Client: The target is the minor tail protein, with this sequence: MTVTVTVIVLEEGVRRELEFTGIMSNGVEFNPKTGTLTLWEEKGKLLNSRWVVPFVSHYNVTDELQW

The starting nanobody is: EVQLVESGGGVVQPGGSLRLSCAASGFTFSKSPLYWYRQAAGIERELIASINRGGGTVYVKSVKGRFTISRDNSENTMYLQMNSLRAEDTGLYYCAKDEYDDEDGEYYVFVDIKYWGQGTLVTVSS

This is the structural model for those sequences.
Amino acid sequence: MTVTVTVIVLEEGVRRELEFTGIMSNGVEFNPKTGTLTLWEEKGKLLNSRWVVPFVSHYNVTDELQW
Amino acid sequence: EVQLVESGGGVVQPGGSLRLSCAASGFTFSKSPLYWYRQAAGIERELIASINRGGGTVYVKSVKGRFTISRDNSENTMYLQMNSLRAEDTGLYYCAKDEYDDEDGEYYVFVDIKYWGQGTLVTVSS
Repeated sequence: MTVTVTVIVLEEGVRRELEFTGIMSNGVEFNPKTGTLTLWEEKGKLLNSRWVVPFVSHYNVTDELQW
Repeated sequence: EVQLVESGGGVVQPGGSLRLSCAASGFTFSKSPLYWYRQAAGIERELIASINRGGGTVYVKSVKGRFTISRDNSENTMYLQMNSLRAEDTGLYYCAKDEYDDEDGEYYVFVDIKYWGQGTLVTVSS
């Protein structure tokens, strides 16, 4: 089961909004100490495929269907 | 040694579609995350989409649902399908690669780009 994660990044006053799909439903890890969001993909041929997103001010997780 | 060659740009009306291609050589294509950037007049290049080794994708919100990034490792080619084009999509579109191949499955959205193609111009005119 995968989720879509919408991420708002705020770096030095510049706001960017990003959207990641295919993220494991239990693969969203936020480190509030560093402001870093790690997003683990459902499929990673080389073990642990993941995105690392710094300067996260907000994120929202939406199920990618009933699955 | 690394070469990235974009193609597929052109003039299109608002609401139209274009498909960009980035032919790549000089590195192990299947192991490299790849990026599409664009540059409008008077603005710095901006990230619009990225695709990682495993086919995972990220988009900036302004193009999500309209643009689709994809890759074909057998042809060493990355694509950007652009639908529902708007005047603000006008610009020079670049494919891009950072310095490293992916060896551990960790992908960064904001990287220092080492290699750029020459760009292909997309013009959306009413």

Consultant: Every structure here, and every verdict on whether binding rises, falls or holds, is computed rather than measured.

Client: Round 1 makes D102Y and Y108D in the binder's CDR3, numbering each chain sequentially. Asp102 grazes target Leu46, and Tyr108 rests on target Val52. Is the pair bad news for binding?

Consultant: Yes, predicted binding is far worse, and no reliable bound structure emerges. A charge beside the target's greasy Val52 may be costly, but the two mutations can't be separated.

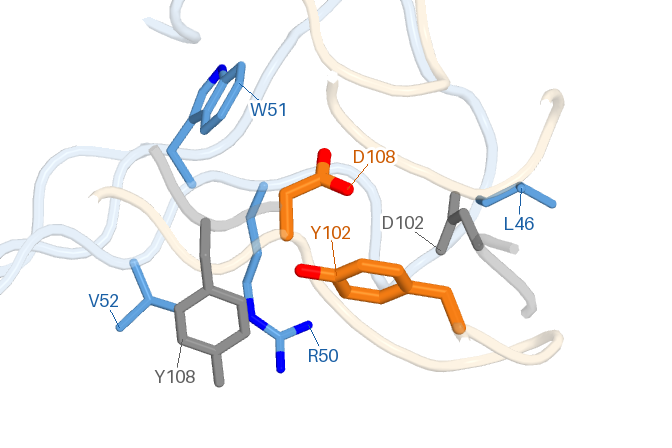
Y108D and D102Y near target Leu46 and Val52, with old side chains gray, new ones orange and target residues blue. Here and below, any dashes link polar atoms that lie close in one sampled model; the text counts only contacts that most of the models share.

Client: Round 2 is G54F in CDR2, where Gly54 has no lasting target contact. Would it be worth keeping?

Consultant: No, predicted binding declines. Phe54 reaches target Ser49, but binder Arg53 leaves target Leu46, among other shifts. Accommodating the ring may cost more than it returns in this sequence.

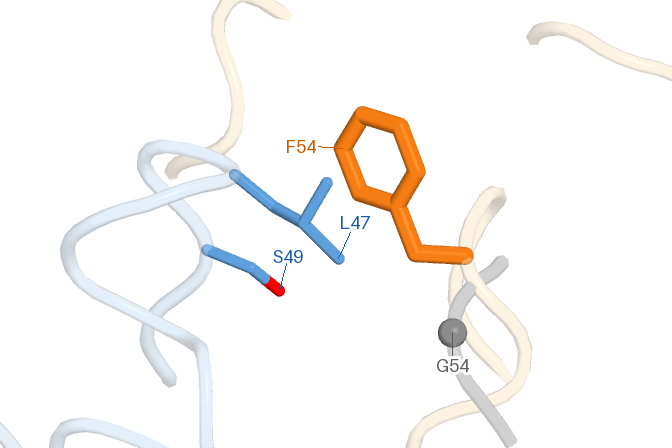
G54F with target Leu47 and Ser49.

Client: Round 3 pairs T57A and V58P in CDR2. Thr57 only skims the target, while Val58 lies against target Leu18, Phe20 and Trp51. Which binds more strongly, this variant or the parent sequence?

Consultant: They look equivalent in the predictions. Ala57 stays peripheral, and Pro58 keeps both aromatic contacts. Binder Val60 takes over at target Leu18, which may compensate.

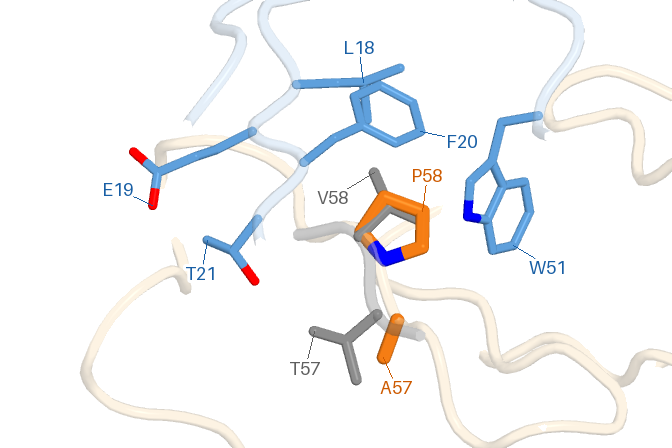
V58P and T57A with target Leu18, Phe20 and Trp51.

Client: Round 4 combines S50I, R53W, V58I and Y108V. The old residues respectively brush target Trp51, touch its Leu46, cover its Phe20 patch and meet its Val52. Is that bad news?

Consultant: Yes, expected binding is weaker, with no dependable pose. Three bulky hydrophobic replacements might disturb CDR2, though no single cause is identifiable.

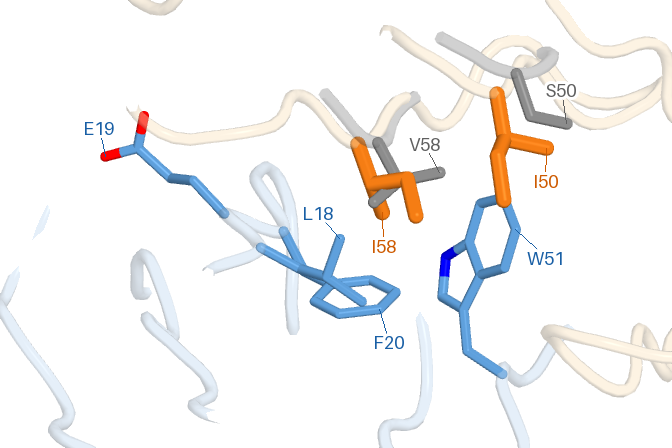
V58I and S50I with target Leu18, Phe20 and Trp51.

Client: Round 5 brings P33L, N52S, V109L and F110L. Pro33 in CDR1 has no steady contact, and Asn52 hydrogen-bonds to target Glu41. Val109 meets target Phe20 and Trp51; Phe110 covers target Val9, Arg16, Leu18 and Pro54. Is the set worth keeping?

Consultant: Not especially; predicted binding barely changes. Leu33 reaches target Trp51, Ser52 keeps the hydrogen bond, and Leu109 adds a backbone bond to target Val52, while Leu110 loses target Leu18. Gains and losses may cancel.

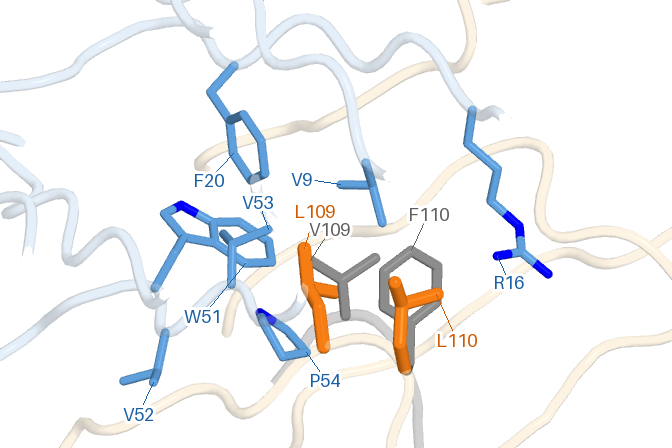
V109L and F110L with target Val9, Arg16, Phe20 and Trp51.

Client: Round 6 is G105Y in CDR3, where Gly105 bonds backbone to backbone with target Arg50. How does it rank against the parent sequence?

Consultant: They are modelled as about equal. Tyr105 keeps that bond and touches target Leu46 and Ser49, while binder Asp104 loses its hydrogen bond to target Arg50. The backbone seems to matter more here than the side chain.

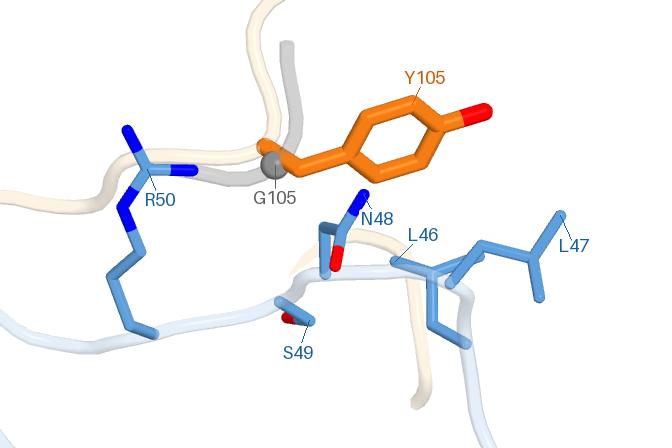
G105Y with target Leu46, Ser49 and Arg50.

Client: Round 7 makes E106W and Y108R. Both old residues touch target Val52, and Glu106 forms a salt bridge with target Arg50. Is this bad news?

Consultant: Yes, computed binding falls, and the binder's placement is uncertain. Tryptophan cannot form that salt bridge, a plausible cause, although both mutations could contribute.

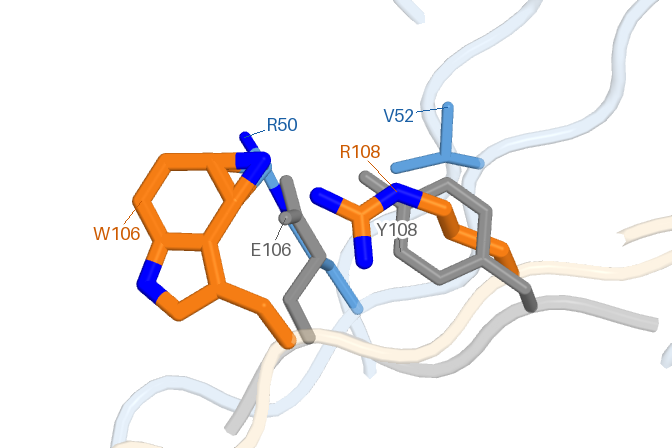
E106W and Y108R with target Arg50 and Val52.

Client: Round 8 has R53T and V58P. Arg53 leans on target Leu46, and Val58 on target Leu18, Phe20 and Trp51. Would these be worth adopting?

Consultant: No, predicted binding drops sharply, leaving no trustworthy structure. V58P is tolerated alongside T57A, so suspicion falls on R53T or on this particular combination.

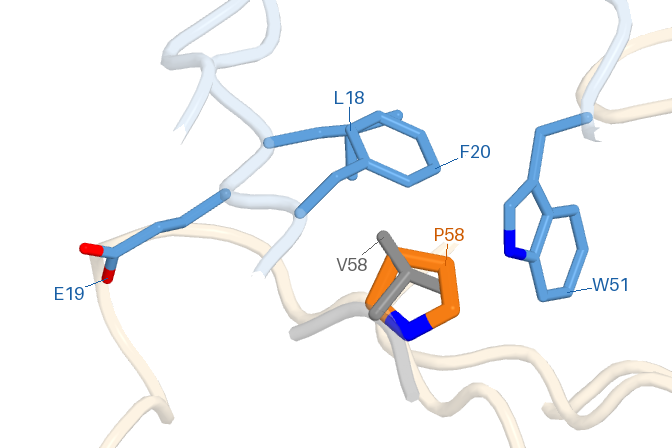
V58P with target Leu18, Phe20 and Trp51.

Client: Round 9 is N52E. Asn52 bonds to target Glu41 and touches target Trp51. Which is stronger, variant or parent sequence?

Consultant: Neither, by prediction. Glu52 touches both residues, but trades the hydrogen bond for a close approach of two negative charges. The contacts don't explain why that goes unpunished.

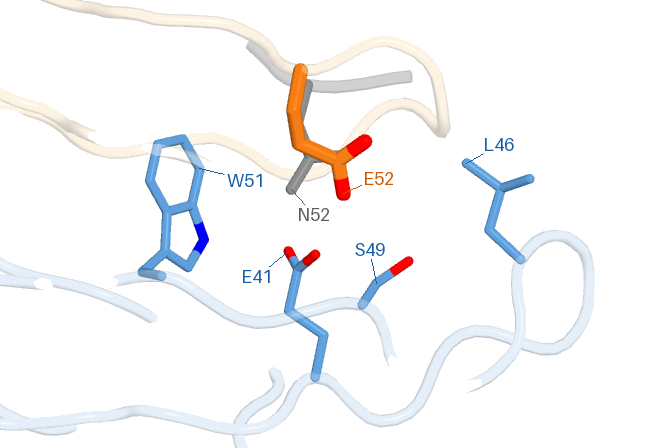
N52E with target Glu41 and Trp51.

Client: Round 10 pairs E106P and F110G. Glu106 bridges to target Arg50, and Phe110 covers the patch around target Val9. Does that spell trouble?

Consultant: Yes, expected binding weakens, with no convincing pose. The pair removes a charge and a large hydrophobic side chain, and might also distort CDR3's backbone.

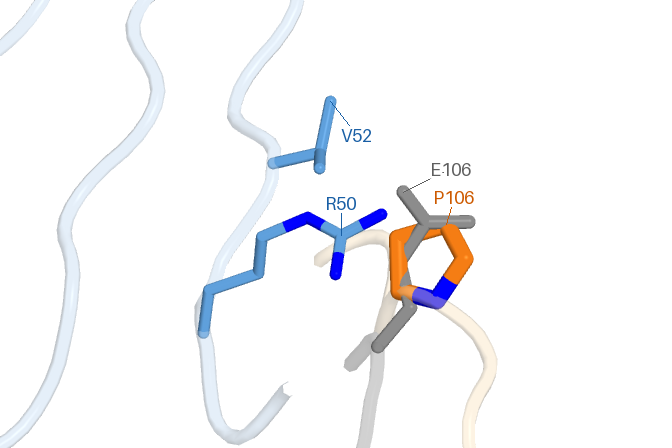
E106P with target Arg50 and Val52.

Client: Round 11 is E106W alone, replacing the glutamate that meets target Arg50 and Val52. Is it worth keeping?

Consultant: No, predicted binding is far poorer, and no reliable complex appears. This isolates binder position 106: probably the salt bridge matters, or tryptophan is too bulky there.

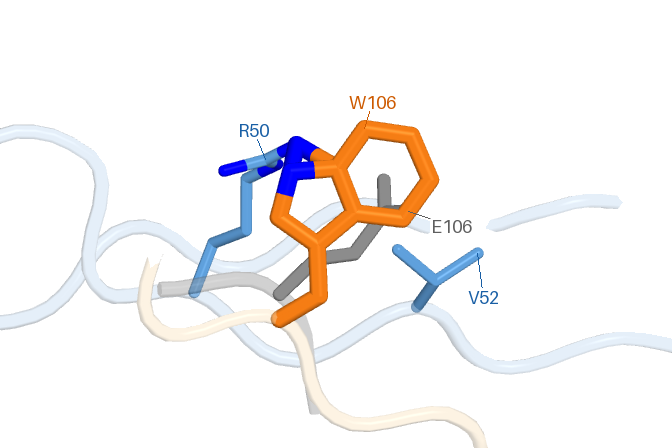
E106W with target Arg50 and Val52.

Client: Round 12 makes G56K and Y59F in CDR2. Gly56 grazes target Glu41 and Trp51, while Tyr59 shares a backbone bond with target Glu19. How do variant and parent sequence compare?

Consultant: The parent sequence is predicted to bind far more strongly; the variant has no settled pose. Phenylalanine could keep a backbone bond, so crowding by lysine is the likelier, unproven explanation.

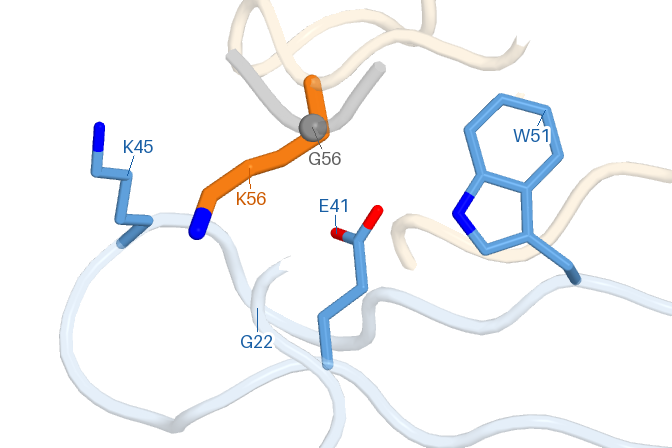
G56K with target Glu41, Lys45 and Trp51.

Client: Round 13 is F110L alone, replacing the ring on target Val9, Arg16, Leu18 and Pro54. Is it bad news?

Consultant: No, neither good nor bad in the predictions. Leu110 holds target Val9 and Arg16, and binder Val109 gains a backbone bond to target Val52. A smaller hydrophobic residue apparently suffices.

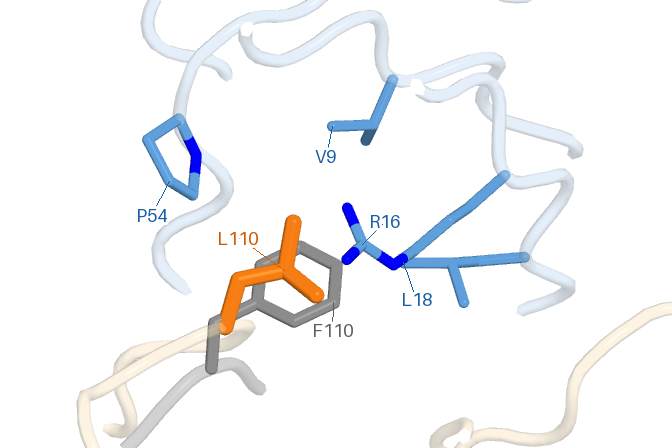
F110L with target Val9, Arg16, Leu18 and Pro54.

Client: Round 14 combines N52L, R53V, V58F and F110Y. The old residues' target partners include Glu41, Leu46, Phe20 and Val9, respectively. Would this be worth keeping?

Consultant: No, computed binding falls steeply, without a dependable structure. Lost polar groups or crowding at binder position 58 could contribute, but the effects are entangled.

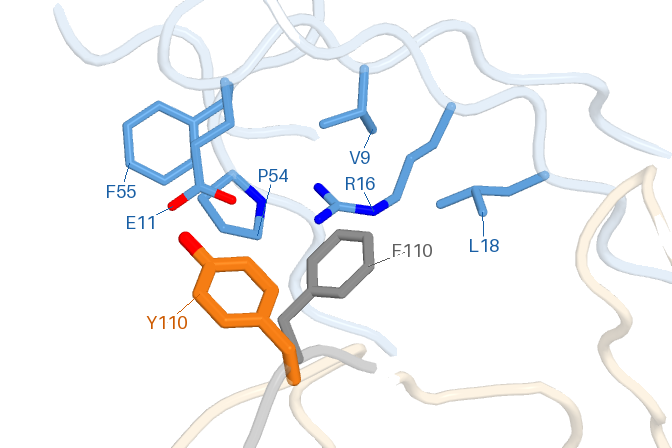
F110Y with target Val9, Arg16, Leu18 and Pro54.

Client: Round 15 is V109L, where Val109 sits against target Phe20 and Trp51. Rank it against the parent sequence.

Consultant: The variant is predicted to be stronger and becomes the parent sequence. Leu109 keeps both contacts and adds a backbone bond to target Val52, while binder Ser50 settles against target Trp51. The longer side chain probably fills this aromatic patch better, a benefit that other mutations may mask in round 5.

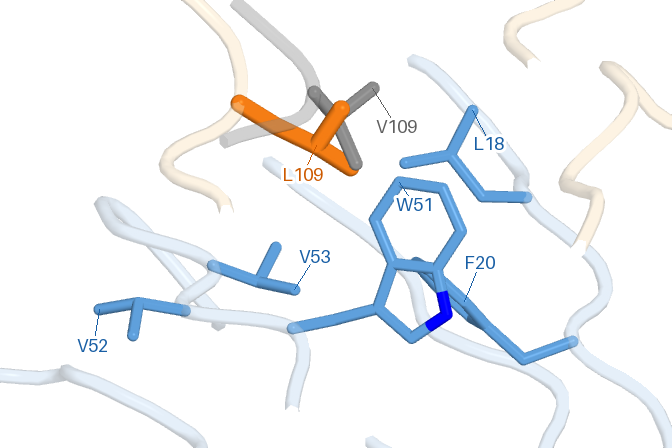
V109L with target Phe20, Trp51 and Val52.

Client: Round 16 adds R53Q and F110L. Arg53 touches target Leu46, and Phe110 touches target Val9, Arg16, Leu18 and Pro54. Is that bad news?

Consultant: Yes, modelled binding declines. Gln53 still reaches target Leu46, and Leu110 loses only target Leu18. Since F110L alone is neutral on the earlier parent sequence, losing the arginine may be responsible.

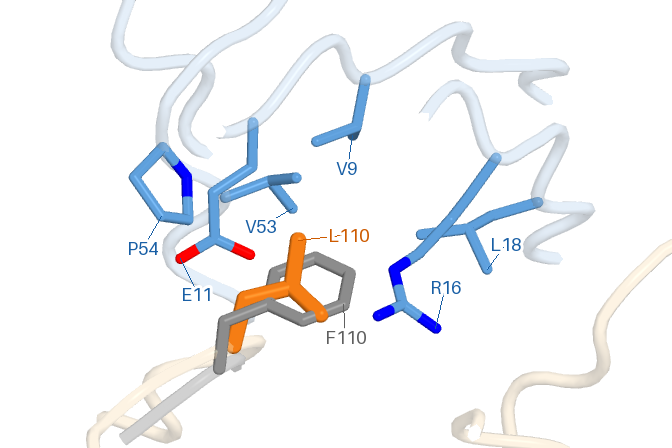
F110L with target Val9, Arg16, Leu18 and Pro54.

Client: Round 17 is T57P. Thr57 lightly brushes target Glu19, Phe20, Thr21 and Trp51. Is it worth adopting?

Consultant: No, predicted binding weakens. Pro57 brushes the same residues; binder Ser50 loses target Trp51, while Leu109 gains target Val53. These small shifts offer no clear explanation.

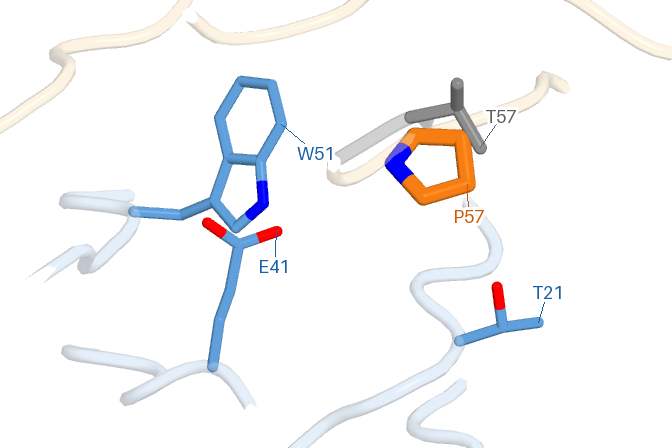
T57P with target Thr21, Glu41 and Trp51.

Client: Round 18 combines N52S, G54F, G105S and Y108R. Asn52 bonds to target Glu41, Gly54 grazes target Leu46, Gly105 pairs with target Arg50, and Tyr108 touches target Val52. Which binds more strongly, variant or parent sequence?

Consultant: The variant, by a large predicted margin, so all four carry forward. Ser52, Ser105 and Arg108 preserve those contacts, and Ser105 adds target Ser49. Phe54 nestles against the target loop at Lys43, Gly44, Leu47 and Ser49. Binder Thr57 gains hydrogen bonds to target Thr21, while binder Arg53 leaves target Leu46 and binder Asp104 loses its backbone bond to target Arg50.

G54F alone is unfavorable in round 2, so its new neighbors may help the ring fit, but no single mutation earns the credit.

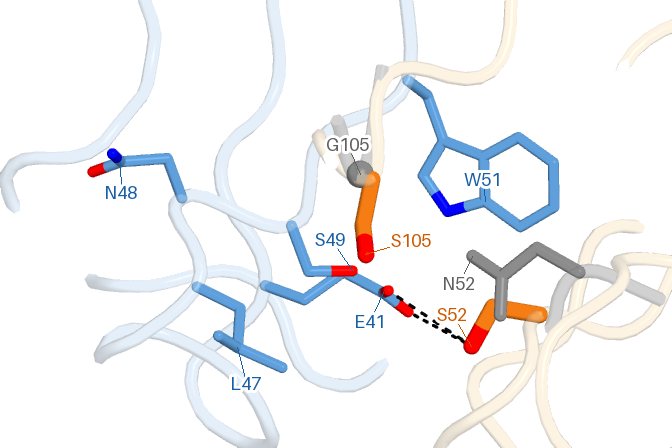
G105S and N52S with target Glu41, Ser49 and Trp51.

Client: Round 19 adds T57P and F110L. Thr57 now hydrogen-bonds to target Thr21, and Phe110 still covers target Val9, Arg16, Leu18 and Pro54. Is the pair bad news?

Consultant: No, it's good news: predicted binding improves, and both are kept. Pro57 gives up those bonds, and Leu110 retains only target Val9 and Arg16. Binder Val58 loses target Leu18, but binder Tyr107 gains a hydrogen bond to target Ser49 and contact with target Arg50. Proline may stiffen the altered CDR2 usefully, though the contacts don't settle it. Neither mutation helps alone on earlier parent sequences.

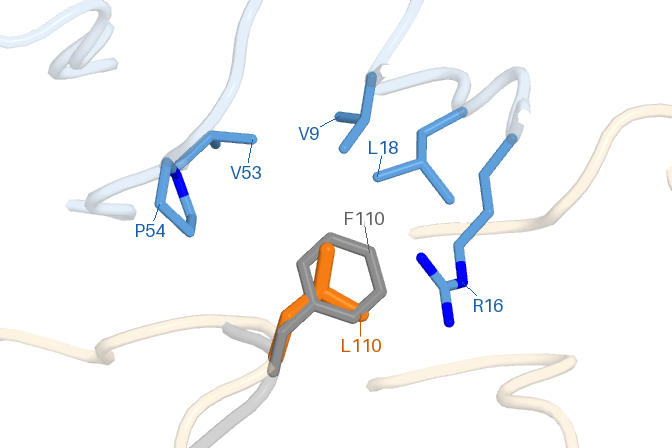
F110L with target Val9, Arg16, Leu18 and Pro54.

Client: Which design comes out best overall?

Consultant: That one, predicted to bind far better than the start, with a confidently modelled interface. It carries N52S, G54F, T57P, G105S, Y108R, V109L and F110L: EVQLVESGGGVVQPGGSLRLSCAASGFTFSKSPLYWYRQAAGIERELIASISRFGGPVYVKSVKGRFTISRDNSENTMYLQMNSLRAEDTGLYYCAKDEYDDEDSEYRLLVDIKYWGQGTLVTVSS

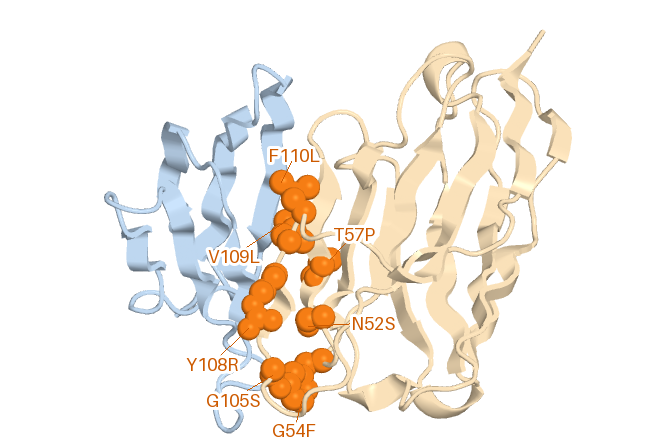
The final complex, with the target pale blue, the binder pale orange and the changed side chains as orange spheres.

Client: What does this target want from a binder?

Consultant: The predictions favor backbone pairing along two target strands: binder positions 105, 107 and 109 with target Arg50 and Val52, and binder Tyr59 and Lys61 with target Glu19 and Glu17. Complementary charges accompany both, with binder Asp104 and Glu106 facing target Arg50, and framework Lys61 and Lys64 facing those two target glutamates.

They also favor hydrophobic cover for target Phe20 and Trp51, from binder Val58 and especially Leu109. Binder position 110 accepts leucine or phenylalanine. An aromatic ring at binder position 54 suits the target loop in the design that also has small polar serines at 52 and 105.

They disfavor replacing binder Glu106. Variants replacing binder Arg53 or Gly56, or putting aspartate at 108, also fare poorly, though always with other mutations present. Finally, they argue against dismissing a mutation from one setting: G54F and T57P each lower predicted binding alone, yet both belong to the best design.